Reading a nanobody interface one mutation at a time

The target is a DUF4189 domain-containing protein from Lysobacter.

Target sequence: MKHLSKRSALAPLLLAAALFAPAASAEPHTNFVYGSGAWADETTATVIAINQAITVCQQSGGSVLFGYTVVARQFIHPNWGITVAIRCQYP

Starting nanobody, numbered sequentially along the chain: QVQLVESGGGLVQAGGSLRLSCAASGFTGRINVTAWFRRAPGKEREFVAAILRILGKTFYTDSVKGRFTISRDHAKNTVSLQMNSLRPEDTAVYYCATVLGLGGFGYWGQGTRVTVSA

This is the structural model for those sequences.
Amino acid sequence: MKHLSKRSALAPLLLAAALFAPAASAEPHTNFVYGSGAWADETTATVIAINQAITVCQQSGGSVLFGYTVVARQFIHPNWGITVAIRCQYP
Amino acid sequence: QVQLVESGGGLVQAGGSLRLSCAASGFTGRINVTAWFRRAPGKEREFVAAILRILGKTFYTDSVKGRFTISRDHAKNTVSLQMNSLRPEDTAVYYCATVLGLGGFGYWGQGTRVTVSA
Repeated sequence: MKHLSKRSALAPLLLAAALFAPAASAEPHTNFVYGSGAWADETTATVIAINQAITVCQQSGGSVLFGYTVVARQFIHPNWGITVAIRCQYP
Repeated sequence: QVQLVESGGGLVQAGGSLRLSCAASGFTGRINVTAWFRRAPGKEREFVAAILRILGKTFYTDSVKGRFTISRDHAKNTVSLQMNSLRPEDTAVYYCATVLGLGGFGYWGQGTRVTVSA
């Protein structure tokens, strides 16, 4: 039959916890973010992969750090497939 | 409406120079990548150069390294390709292209013709 979900009365406590959260941010940290690209030319596939990684980093609220690393490359006719990693810094 | 417009093509003697420009309009998001491709008569389109907006990183096909320079003019929202020491094999229609979002190069200009005579 129907499942009834019970609502918690904890919403006011969660708001109170948010008011006690310090304004100080966590230490900046860096994560790897990945992007993939496919194209007949390997350099073009790499550029596409880098753009995808940059886009993911920016959409997640991070800033791209210098450099990229190719972490996978393969040729599957008629295209190169390239995966890159970039470092994405979060405030 | 999204447009890429190339300009600066023409006829030049071998050893000469040309500067191509790519103007972008109608884009609602940031353009992170602009690239130049070329198509010579009877050949498939090939990559020439690319520039990334946020890193300033540039890429070149081997045959143009040291001769071509891709650059961005932030004030004019344009990307340029300075082509020096031109050779007859550089004769092609040059296209600028960009990627929006997470896909590949899906936005292309109509092209500008470059002819390098011996």

All structures and outcomes here are computed predictions about the interface, and none has been tested by experiment.

Round 1. The CDR1 mutation p.Val33Gln is predicted to be strongly deleterious. In the starting design, our first incumbent, Val33 rests against Val47 and Asn51 on a target helix. The variant cannot be placed on the target reliably, so its contacts are unknown, but a longer, polar side chain may fit poorly where compact valine sits.

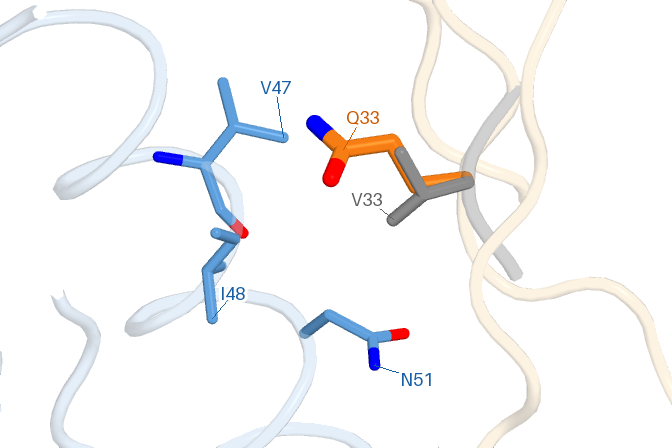
Close-up of p.Val33Gln laid onto the earlier design's pose, with the old side chain in gray, the new one in orange and target Val47, Ile48 and Asn51 in blue. The close-ups each come from a single predicted structure, whose polar contacts are dashed; the text follows the consensus of the predictions, so the two can differ.

Round 2. For p.Phe59Leu in CDR2, the predicted effect is negative. The phenylalanine ring spans target Thr43, Val47 and Ile50 on the helix and Tyr68 in a loop. Leucine keeps only Val47, and binder Asn32 loses its hydrogen bond to target Gln58. Being hydrophobic is apparently not enough to cover so broad a patch.

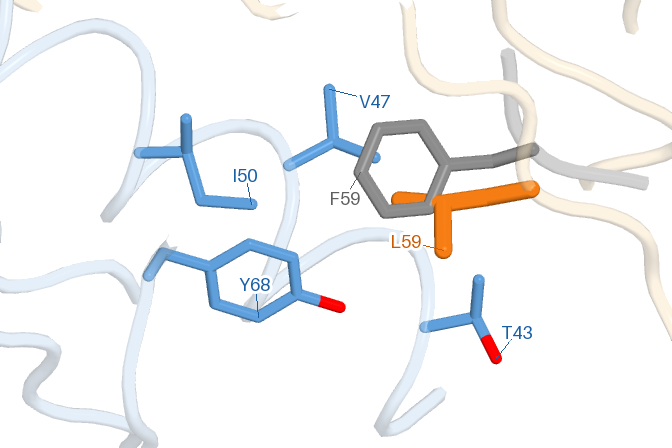
Mutation p.Phe59Leu beside target Thr43, Val47, Ile50 and Tyr68.

Round 3. Also in CDR2, p.Ile54Tyr is predicted to be deleterious. The binder's isoleucine lies against the target's own Ile54 and its Val64. Tyrosine stays on Val64 and hydrogen-bonds to its backbone, but leaves target Ile54, while binder Asn32 loses its bond to target Gln58. The new bond seems not to repay those losses.

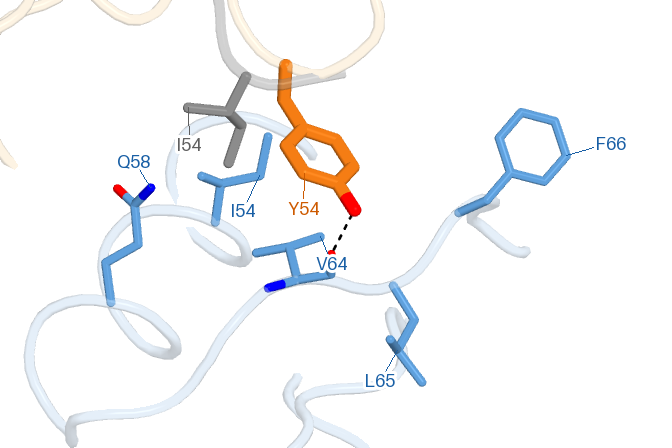
Mutation p.Ile54Tyr among target Ile54, Gln58, Val64, Leu65 and Phe66.

Round 4. In CDR3, p.Gly101Ala has a strongly negative predicted effect. Glycine's backbone hydrogen bond to target Asn51 gives way to alanine packing against target Thr55. Binder Leu102 also loses its backbone bond to target Gln52, and binder Phe105 its contact with target Thr44. An added methyl group may be enough to shift how the loop lies along the helix.

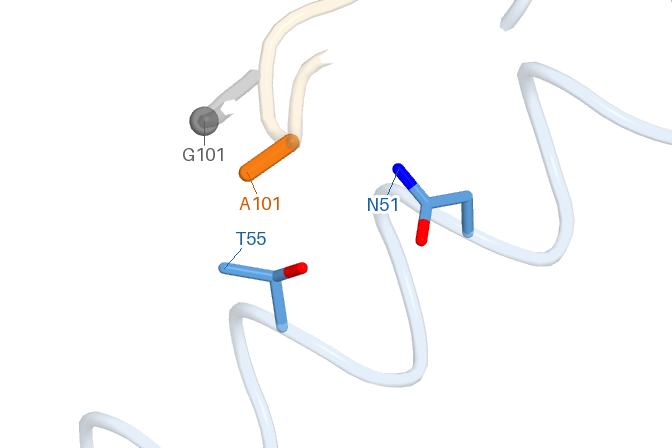
Mutation p.Gly101Ala with target Asn51 and Thr55.

Round 5. Back in CDR2, p.Ile54Phe is predicted to be deleterious. Where isoleucine nestles against target Ile54 and Val64, phenylalanine only grazes target Ile54 and Gln58. Together with the tyrosine result, this suggests that a branched aliphatic side chain fits between helix and strand better than a flat ring.

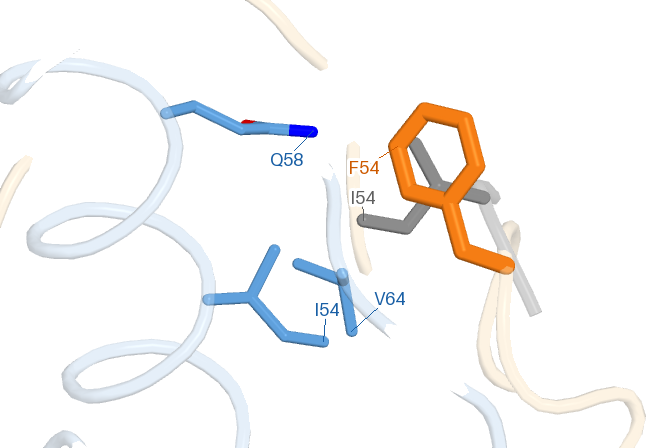
Mutation p.Ile54Phe near target Ile54, Gln58 and Val64.

Round 6. The predicted effect of p.Asn32His in CDR1 is negative. Asparagine and histidine both lean on target Ile54 and hydrogen-bond to target Gln58, so the contacts do not explain the difference.

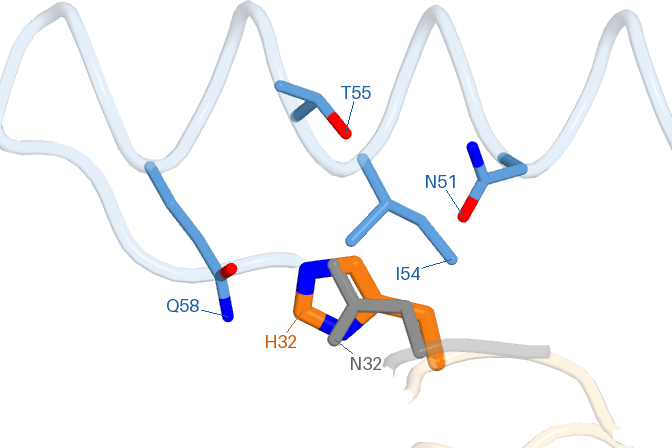
Mutation p.Asn32His alongside target Asn51, Ile54, Thr55 and Gln58.

Round 7. The CDR3 mutation p.Gly101Met is predicted to be deleterious. Methionine reaches target Thr55 and Gln59, and its backbone bonds to Thr55 instead of Asn51. The hydrogen bonds from binder Asn32 to target Gln58 and from binder Leu102 to target Gln52 disappear. Methionine costs less than the smaller alanine, so the trouble probably lies in disturbed backbone bonding more than in bulk.

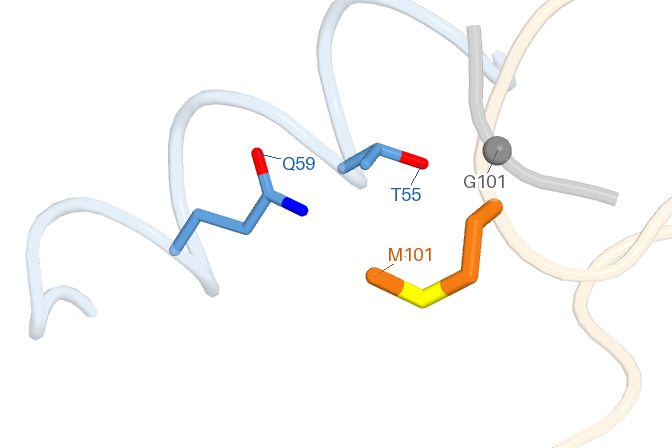
Mutation p.Gly101Met with target Thr55 and Gln59.

Round 8. With p.Ala50Met in CDR2, the predicted effect is strongly negative. Alanine's methyl group sits directly against target Val47, and the methionine variant has no dependable modelled arrangement. A reasonable inference is that the helix passes too close to leave room for a long side chain.

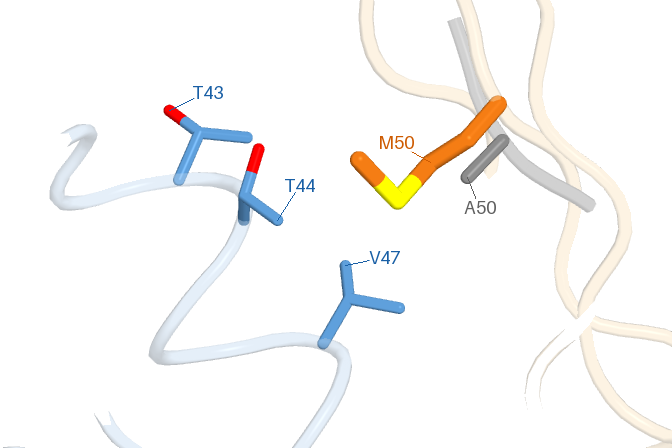
Mutation p.Ala50Met and target Thr43, Thr44 and Val47.

Round 9. In CDR3, p.Leu102Tyr is predicted to be neutral. Leucine contacts target Gln52 and Thr55, with a backbone hydrogen bond to Gln52. Tyrosine keeps the packing, extends it to target Val56 and Gln59, and hydrogen-bonds to Gln59, but lacks the backbone bond. Gains and losses may cancel, and the starting design remains the incumbent.

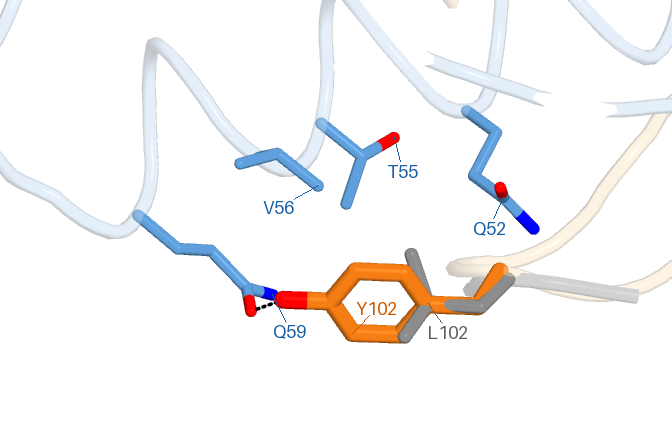
Mutation p.Leu102Tyr beside target Gln52, Thr55, Val56 and Gln59.

Round 10. Further along CDR3, p.Phe105Tyr is predicted to be strongly deleterious. Phenylalanine presses against target Thr44 and Ile48, whereas the tyrosine variant yields no trustworthy placement. The only chemical difference is a hydroxyl, which may be crowded or left without a hydrogen-bond partner on this largely nonpolar surface.

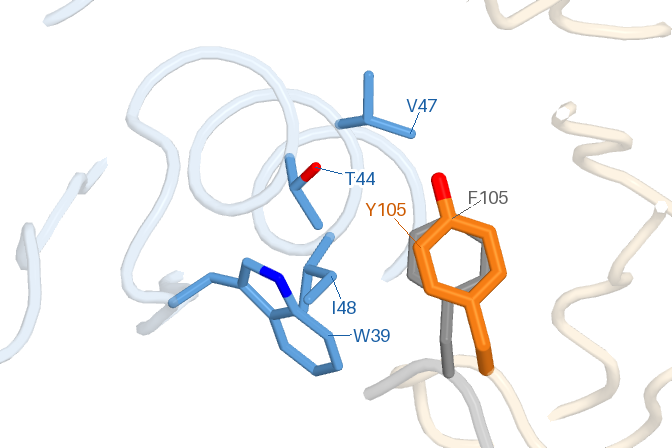
Mutation p.Phe105Tyr with target Trp39, Thr44, Val47 and Ile48.

Round 11. The CDR2 mutation p.Leu52Phe is predicted to be beneficial. Leucine only brushes target Val47 and Ile50, while phenylalanine settles against both and against target Asn51 and Ile54. The ring likely fills space along the helix that leucine leaves open, outweighing the lost contacts of binder Val33 with target Val47 and binder Ile54 with target Val64. This variant becomes the incumbent.

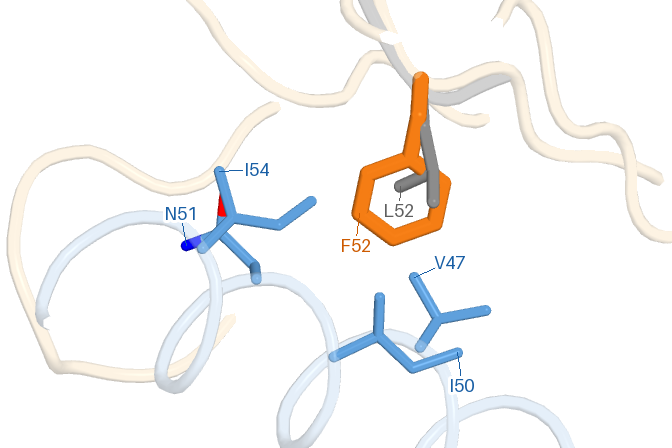
Mutation p.Leu52Phe alongside target Val47, Ile50, Asn51 and Ile54.

Round 12. Next door, p.Arg53Lys has a positive predicted effect and is carried forward. Arginine hardly reaches target Gln58, and lysine has no consistent target contact, so the benefit is probably indirect. Binder Arg30 and Asn32 gain packing against target Gln58 and Ile54, respectively, and binder Gly101 adds a backbone bond to target Thr55. Binder Phe105 and Trp108 meanwhile lose contact with target Trp39.

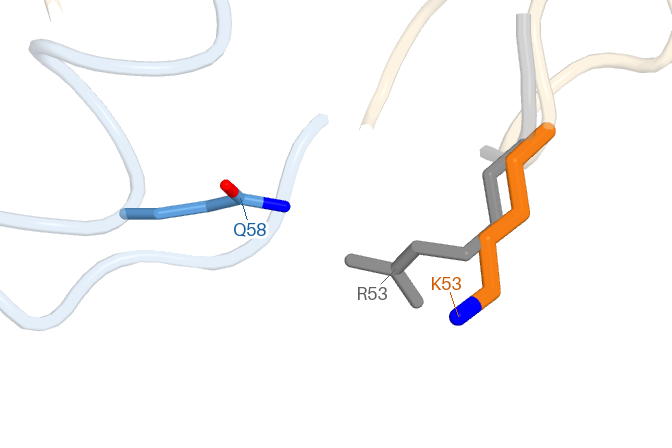
Mutation p.Arg53Lys and target Gln58.

Round 13. In CDR2, p.Phe59Thr is predicted to be strongly deleterious. Threonine merely skims target Thr43 and Val47 and abandons Ile50 and Tyr68, all of which the ring covers. Binder Phe47 picks up target Val47, while binder Arg30 leaves target Gln58. As with leucine, the penalty seems to follow how much of the patch is left uncovered.

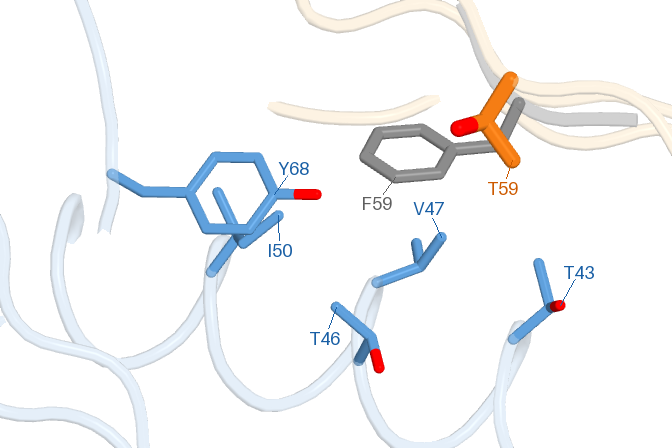
Mutation p.Phe59Thr among target Thr43, Thr46, Val47, Ile50 and Tyr68.

Round 14. For p.Gly104Ser in CDR3, the predicted effect is positive, and the mutation joins the incumbent. Glycine makes only glancing contact with target Ile48, and serine does likewise with Ile48 and Trp39. Elsewhere, binder Ile54 regains target Val64 and binder Arg30 loses target Gln58. These contacts offer no clear explanation, though serine might steady the loop by limiting its flexibility.

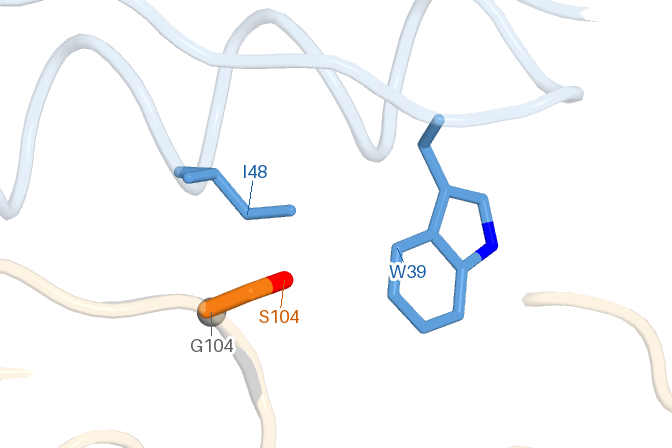
Mutation p.Gly104Ser near target Trp39 and Ile48.

Round 15. In CDR1, p.Val33Thr is predicted to be strongly deleterious. The incumbent's valine rests on target Asn51, and threonine keeps that contact while adding a hydrogen bond to it. The contacts alone do not account for the drop. Because the side chains are so similar in shape, the cost of burying a hydroxyl is a plausible cause.

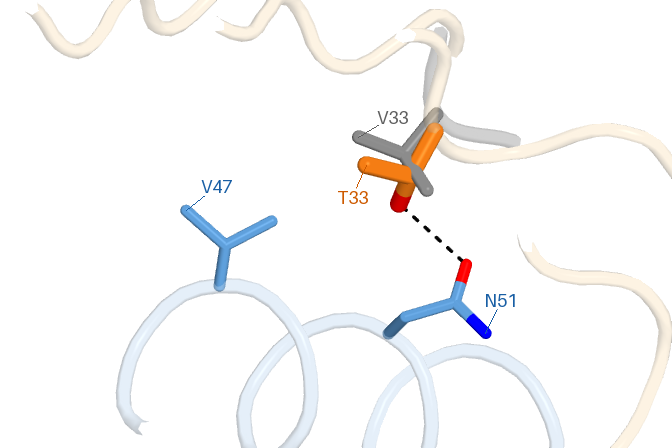
Mutation p.Val33Thr with target Val47 and Asn51.

Round 16. The CDR3 mutation p.Leu102Phe is predicted to be neutral, so leucine stays. Like tyrosine, phenylalanine spreads beyond target Gln52 and Thr55 to Val56 and Gln59 while giving up the backbone bond to Gln52. A wider footprint here again brings no net advantage.

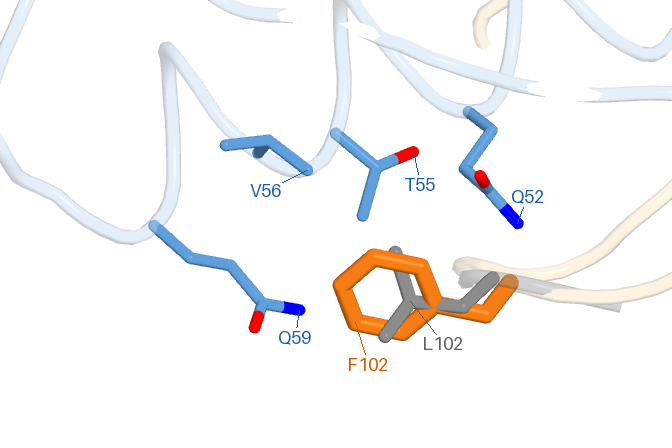
Mutation p.Leu102Phe beside target Gln52, Thr55, Val56 and Gln59.

Round 17. The predicted effect of p.Val33Ser in CDR1 is strongly negative. Serine replaces valine's packing against target Asn51 with a hydrogen bond. Glutamine, threonine and serine differ in size but are all polar, which suggests that this position needs a nonpolar side chain even though its partner is an asparagine.

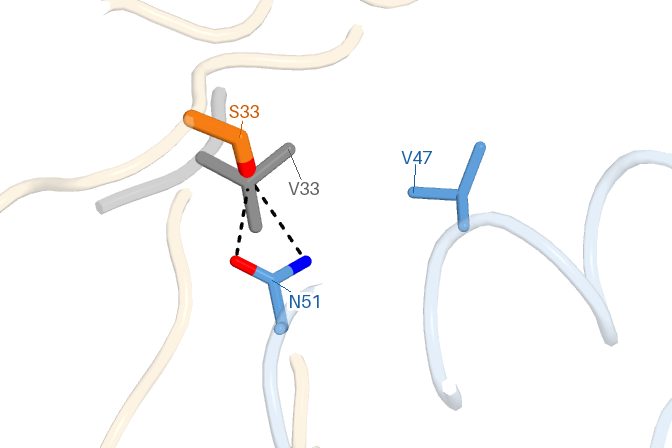
Mutation p.Val33Ser with target Val47 and Asn51.

Round 18. In CDR3, p.Leu102Thr is predicted to be neutral and is not kept. Threonine reproduces leucine's packing against target Gln52 and Thr55 and its backbone bond to Gln52, while binder Arg30 regains target Gln58. This mostly polar stretch of helix appears to accept quite different side chains.

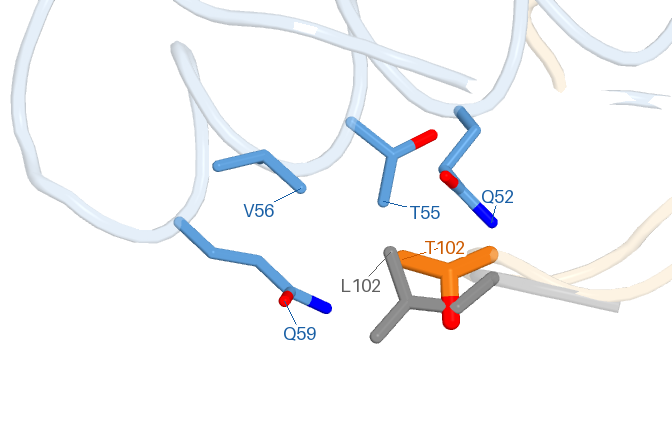
Mutation p.Leu102Thr beside target Gln52, Thr55, Val56 and Gln59.

Round 19. In CDR2, p.Phe52Ser is predicted to be deleterious. The ring's packing across target Val47, Ile50, Asn51 and Ile54 shrinks to a faint touch on Ile54. Binder Val33, Ile54 and Leu55 gain contacts with target Val47, Ile54 and Ile50, respectively, but these apparently cannot replace the ring. Phenylalanine stays.

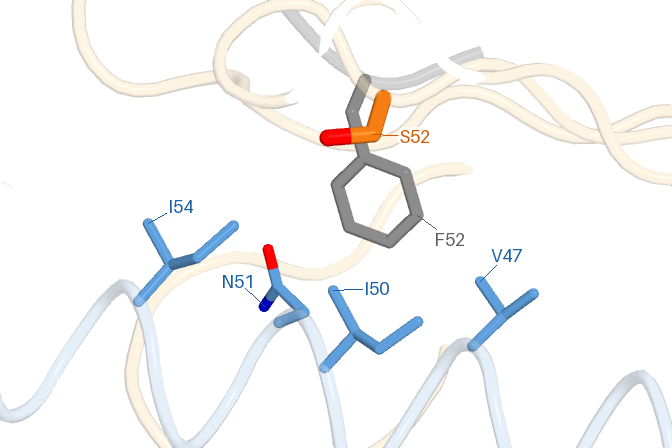
Mutation p.Phe52Ser alongside target Val47, Ile50, Asn51 and Ile54.

The best design overall carries p.Leu52Phe + p.Arg53Lys + p.Gly104Ser. It is predicted to be far better than the start, and its interface is modelled with confidence.

Final sequence: QVQLVESGGGLVQAGGSLRLSCAASGFTGRINVTAWFRRAPGKEREFVAAIFKILGKTFYTDSVKGRFTISRDHAKNTVSLQMNSLRPEDTAVYYCATVLGLGSFGYWGQGTRVTVSA

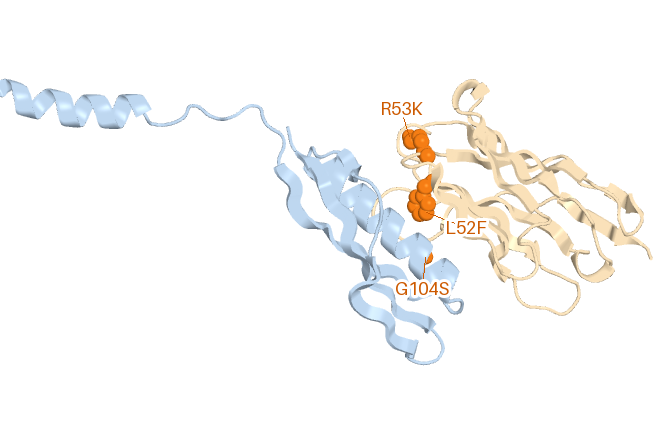
The whole final complex, with the target in pale blue, the binder in pale orange and the side chains that differ from the start as orange spheres.

What does this target want from a binder? The predictions favor close, nonpolar coverage of its helix from Thr43 to Ile54. Binder Phe52, Phe59 and Phe105 supply much of it, with Phe59 also reaching target Tyr68 and Phe105 reaching target Trp39. Around those rings, the binder does best with a small alanine at 50, a nonpolar valine at 33 and a branched isoleucine at 54. Binder Phe37, Phe47, Leu55 and Val99 also contact the target, though no round tests them.

Along the more polar part of the helix, the predictions favor binder Gly101, whose backbone bonds to target Asn51 and Thr55, and binder Asn32, which bonds to target Gln58. Binder position 102 is permissive, accepting leucine, threonine or an aromatic ring about equally. Binder Lys53 and Ser104 are preferred despite little direct contact.

The changes to avoid in the binder, on these predictions, are smaller side chains at 52 or 59, polar ones at 33, rings at 32 or 54, a long side chain at 50, a hydroxyl on the ring at 105 and replacement of the glycine at 101. A new hydrogen bond is not in itself a reason to keep a mutation: at binder positions 33 and 54, the variants that make one fare worse than the nonpolar residues they replace.